The target was a bacterial lactoylglutathione lyase.

Target sequence: MLTHAPMTTILPVKDLSRACDFYGKTLGLSATGLQADGKFLFNCNGGAVLALFPKPEGTRAEHTAVSFRVDDIVSEIRDLESRGVKFQDYDLPGFKTVGHVCVLGSEKAAWFNDPEGNILCLHEDVGAR

Starting minibinder sequence: SNEDEEEVFEFEPEGGFTKLEVSVKKIKNGYKLTFTAEDEDGNVYTSKATVGKNFDLTDDLIEQYAKIYKKFFEVEKLSR

All structures and binding outcomes described here were computed, and none rests on an experimental measurement.

In round 1, the predicted grip of the L61M/I68M/Y69S variant on the target loosened relative to the starting design, which remained the reference, meaning the best design so far. All three replacements lay in the binder's helix, where two branched side chains became flexible methionines and an aromatic ring gave way to a small serine. Neither design could be placed reliably on the target, so contacts did not explain the loss.

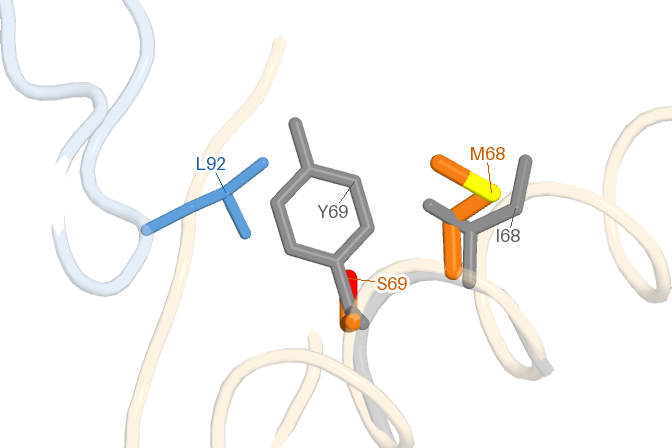
I68M and Y69S near target Leu92, with the old binder laid onto the new pose; in close-ups, old side chains are gray, new ones orange and target residues blue. Each close-up shows one of several predicted models, with close polar atoms joined by dashes; the discussion ignores those that don't recur across predictions.

Round 2 assessed Y69F, and its predicted binding was on par with that of the reference. This helix replacement kept the ring and removed only the hydroxyl. The binder's placement stayed uncertain, and Tyr69 was retained.

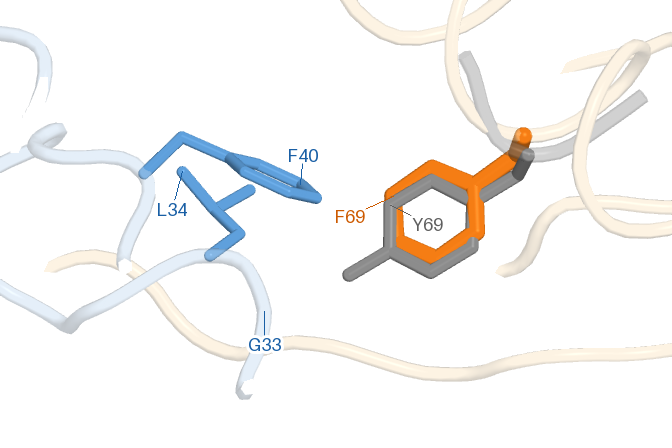
Y69F with target Gly33, Leu34 and Phe40.

Round 3 set V51L against the reference, and the computed result was a tie. The variant did adopt a defined pose, with Leu51, in the binder's fourth strand, resting against target Leu34. Although two aliphatic side chains are natural partners, the pairing brought no clear gain, and Val51 stayed.

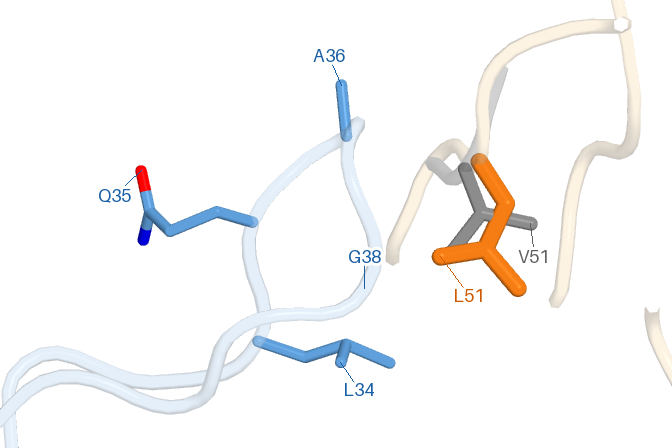
V51L with target Leu34, Gln35, Ala36 and Gly38.

In round 4, the modelled grip of the Q64F variant loosened. A polar amide on the binder's helix had become a bulky hydrophobic ring, but without a dependable pose for either design, the cause of the decline remained open. The replacement was discarded.

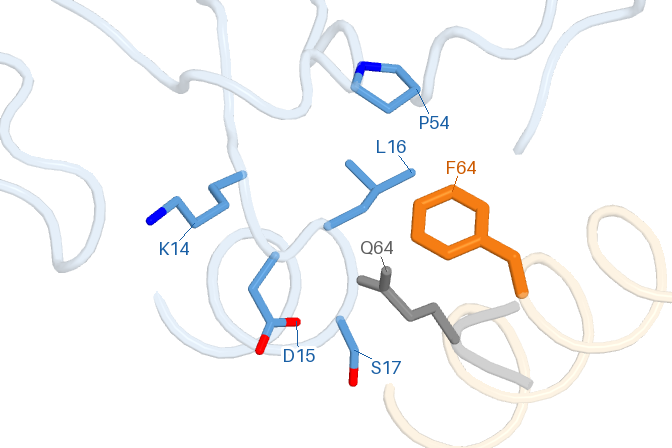
Q64F with target Lys14, Asp15, Leu16, Ser17 and Pro54.

The variant examined in round 5 was S47D/G52A/F72G, whose predicted binding matched that of the reference. It took up a defined pose in which the backbone of binder Ala52, in the fourth strand, hydrogen-bonded to the backbone of target Ala36. Asp47 in the same strand and Gly72 in the binder's helix made no persistent contact. The tie could have concealed opposing effects, and none of the three replacements was kept.

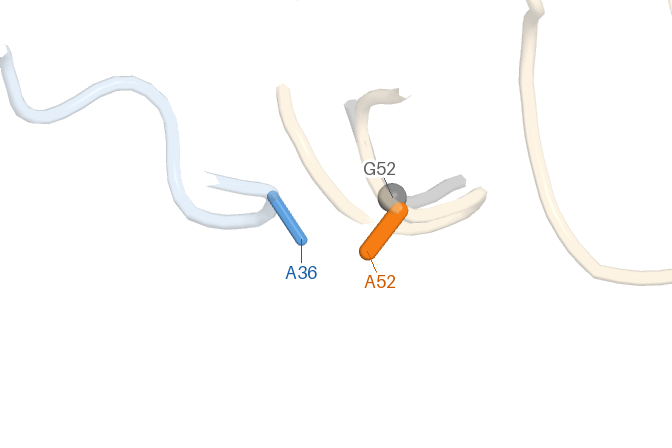
G52A beside target Ala36.

Round 6 compared F55K/K71H/F72H with the reference, and the predicted advantage went to the reference. The binder lost phenyl rings at loop position 55 and helix position 72, and its placement remained unresolved. Reduced hydrophobic surface may have mattered, but the three replacements could not be judged separately.

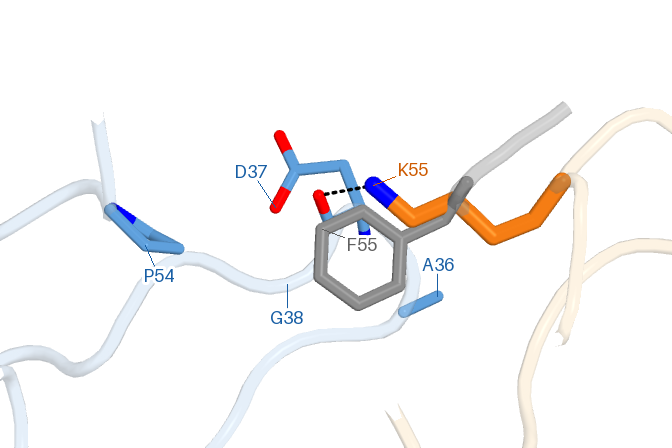
F55K with target Ala36, Asp37, Gly38 and Pro54.

In round 7, the predicted grip of the G52S variant tightened. Whereas the reference had no reliable pose, binder Ser52 formed a backbone-to-backbone hydrogen bond with target Ala36. Because that bond did not involve the side chain, serine may have helped by steadying a strand that glycine left flexible. Alanine had made the same bond in round 5 without a net gain, though alongside two other replacements. The G52S variant became the reference.

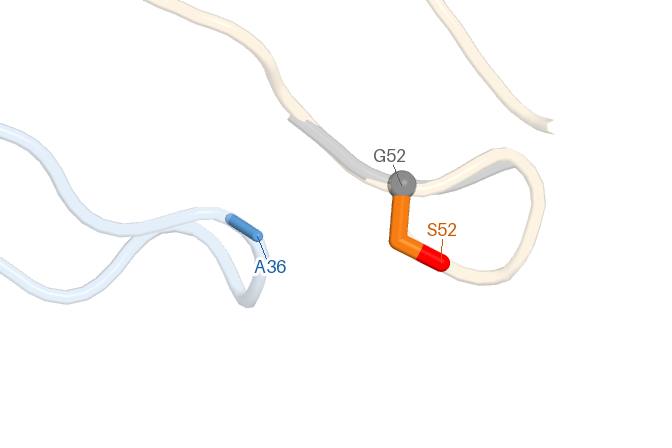
G52S beside target Ala36.

Round 8 assessed S1G, whose computed binding was level with that of the reference. Neither serine nor glycine at the binder's amino terminus made lasting contact with the target, which fitted the neutral result. Ser1 was retained.

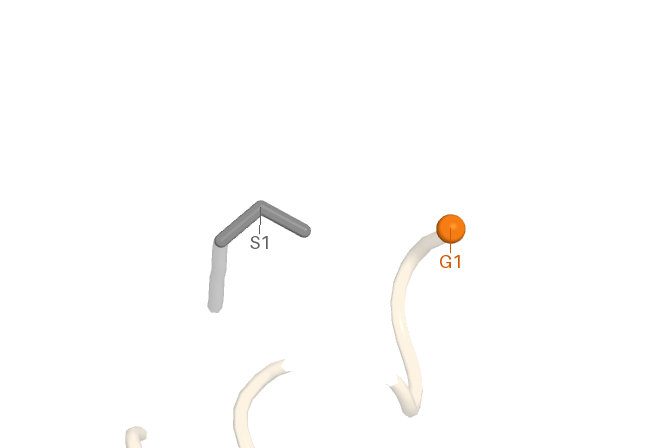
S1G, with the old binder laid onto the new pose and no target residue near enough to draw.

Round 9 set S52P against the reference, and predicted binding favored the reference. Binder Ser52 had bonded to the backbone of target Ala36, but the proline variant could no longer be positioned with confidence. Proline lacks an amide hydrogen and fits poorly into a regular strand, and either property could have disrupted that pairing. Serine stayed.

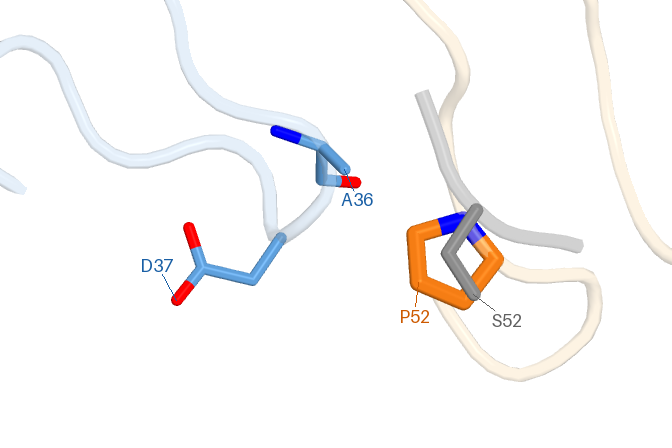
S52P with target Ala36 and Asp37.

In round 10, the modelled grip of the I68A variant tightened. On the binder's helix, Ile68 had touched target Leu16, Ser17, Cys20 and Phe40, and alanine kept all of these except Ser17. Binder Phe35 now reached target Leu34, and binder Tyr65 gained packing against target Gly38 and Pro54. Meanwhile, binder Gln64 lost its contact with target Asp15 and its hydrogen bond to the Ser17 backbone, and binder Lys67 stopped packing against Ser17. The smaller side chain apparently let the helix settle differently on this largely nonpolar patch. I68A was carried forward with G52S.

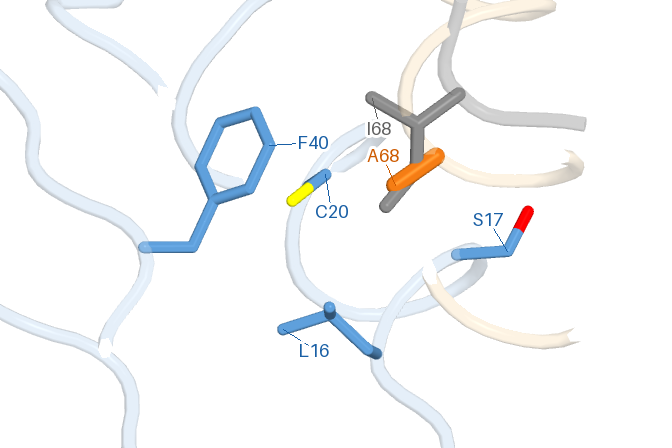
I68A with target Leu16, Ser17, Cys20 and Phe40.

The variant examined in round 11 was V51A, and its predicted binding was weaker than that of the reference. Binder Val51 had packed against target Leu34, whereas alanine only grazed target Ala36. Also lost were the contact of binder Tyr65 with target Pro54 and a backbone hydrogen bond from binder Lys67 to target Ser17. Together with the earlier tolerance of leucine, this suggested that position 51 needed enough hydrophobic bulk to reach Leu34. Valine was kept.

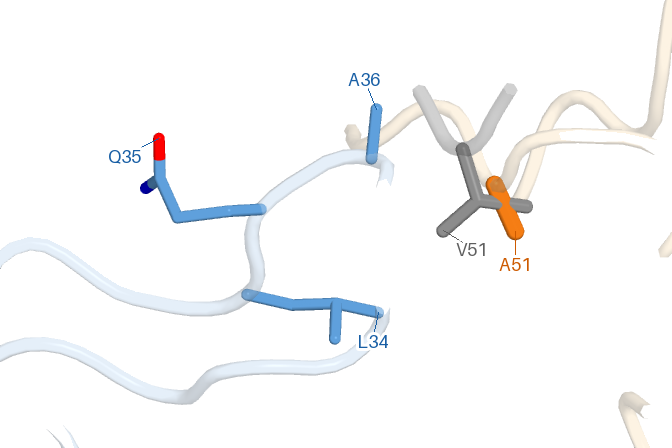
V51A with target Leu34, Gln35 and Ala36.

Round 12 compared Y65R with the reference, and the reference held a large predicted advantage. From the binder's helix, Tyr65 had lain against target Leu16, Leu34, Gly38 and Pro54 while hydrogen-bonding to the Gly38 backbone. With arginine, no trustworthy pose emerged. A flexible, charged side chain was probably a poor substitute for a flat ring in such hydrophobic surroundings, and tyrosine stayed.

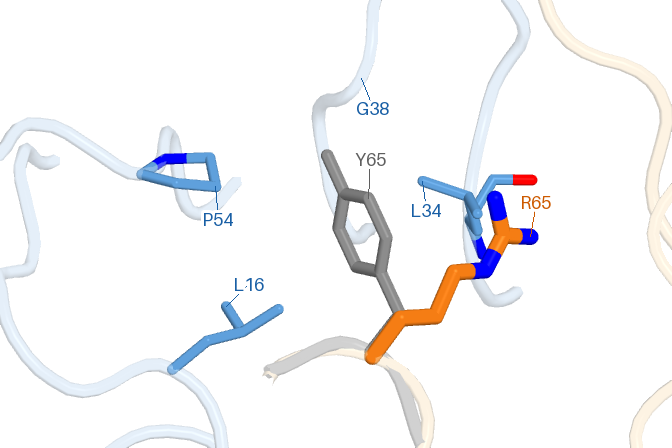
Y65R laid onto the earlier design's pose, with target Leu16, Leu34, Gly38 and Pro54.

In round 13, the predicted grip of the F55R/A68I/F72I variant loosened sharply. In the reference, binder Phe55 had met target Asp37 and Gly38, binder Ala68 had met target Leu16, Cys20 and Phe40, and binder Phe72 had met target Ala31. The variant had no reliable placement and was dropped. Restoring Ile68 reversed a favorable replacement and plausibly contributed, but its share could not be separated from those of the other two.

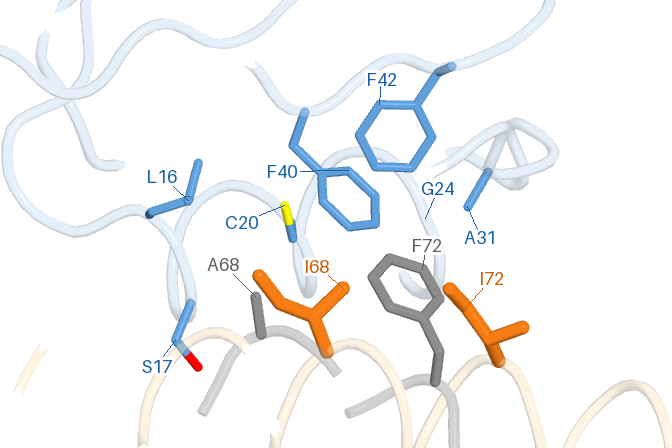
A68I and F72I with target Leu16, Ser17, Cys20, Gly24, Ala31, Phe40 and Phe42.

Round 14 assessed A68D, whose computed binding was far weaker than that of the reference. The methyl group of binder Ala68 had nestled among target Leu16, Cys20 and Phe40, and with aspartate the pose became uncertain. Burying a carboxylate without a polar partner is costly, so the site seemed to call for a side chain that was nonpolar as well as small. Alanine was retained.

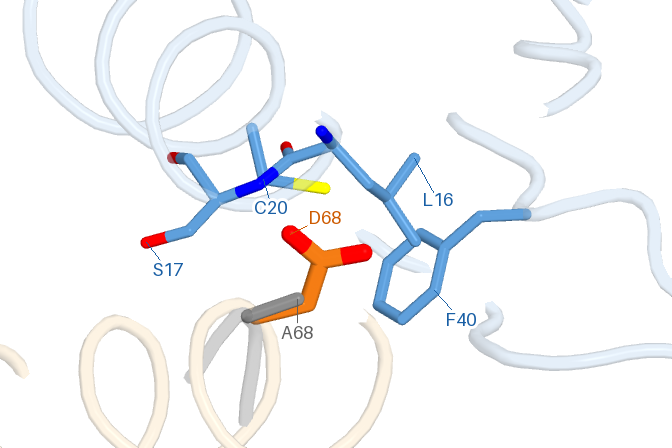
A68D laid onto the earlier design's pose, with target Leu16, Ser17, Cys20 and Phe40.

Round 15 set F72V against the reference, and a large predicted advantage went to the variant. Binder Phe72 had contacted target Ala31, while valine touched both Ala31 and Phe40. Nearby on the helix, binder Lys71 gained contact with target Cys20, and binder Val75 with target Lys25. A compact hydrophobic group may have let this end of the helix lie closer than the ring had allowed. Glycine, histidine and the similar isoleucine had appeared here only in combinations, so they offered no clean comparison. F72V joined the reference.

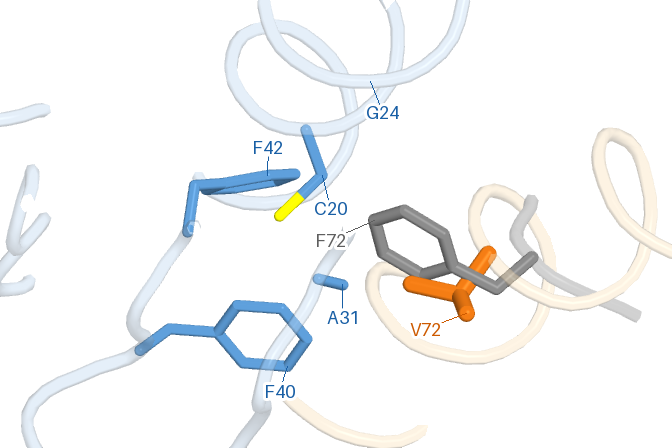
F72V with target Cys20, Gly24, Ala31, Phe40 and Phe42.

In round 16, the modelled grip of the E10S/F55Y/K70E variant tightened. Tyr55 in the binder's loop rested on target Asp37 and Gly38, just as phenylalanine had. Binder positions 10, in the first strand, and 70, in the helix, made no sustained contact before or after. The contacts therefore did not account for the gain, and all three replacements were carried forward without any one earning the credit.

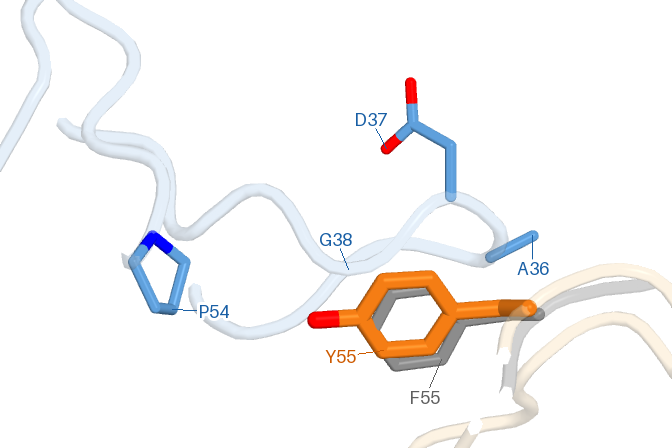
F55Y with target Ala36, Asp37, Gly38 and Pro54.

The best design overall thus carried E10S/G52S/F55Y/I68A/K70E/F72V. It had a confidently modelled interface and was predicted to bind far better than the starting design.

Final minibinder sequence: SNEDEEEVFSFEPEGGFTKLEVSVKKIKNGYKLTFTAEDEDGNVYTSKATVSKNYDLTDDLIEQYAKAYEKVFEVEKLSR

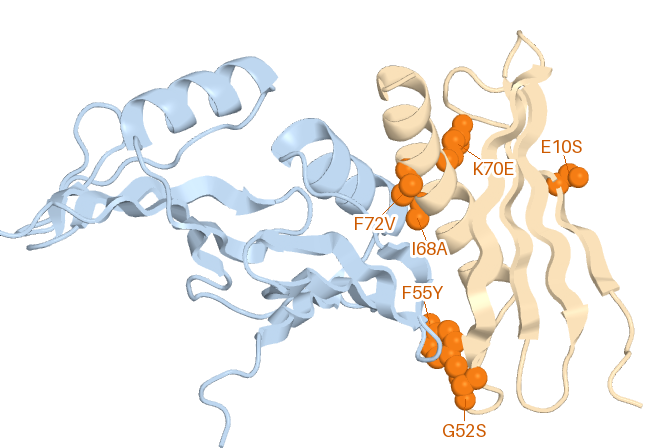
The whole final complex, with the target pale blue, the binder pale orange and side chains that differ from the start shown as orange spheres.

The predictions favored a binder whose helix covered the target's hydrophobic surface around Leu16, Cys20, Leu34 and Phe40. That helix was best served by tyrosine at position 65, for both packing and a hydrogen bond to the target Gly38 backbone, by a small nonpolar alanine at 68, and by a compact valine at 72. Binder Tyr69 also packed against target Leu34 and Phe40 and bonded to the Leu34 backbone, although phenylalanine had tied with it in the starting design. Beside the helix, the models preferred an aliphatic side chain at binder position 51 large enough to reach target Leu34, serine at 52 with its backbone paired to target Ala36, and an aromatic ring at 55 over target Asp37 and Gly38.

The predictions disfavored arginine at binder position 65, aspartate or the bulkier isoleucine at 68, proline at 52, alanine at 51 and, in the starting design, phenylalanine at 64. At 72, phenylalanine fared far worse than valine. Lysine and arginine at 55 also looked best avoided, although each was tested only alongside other replacements.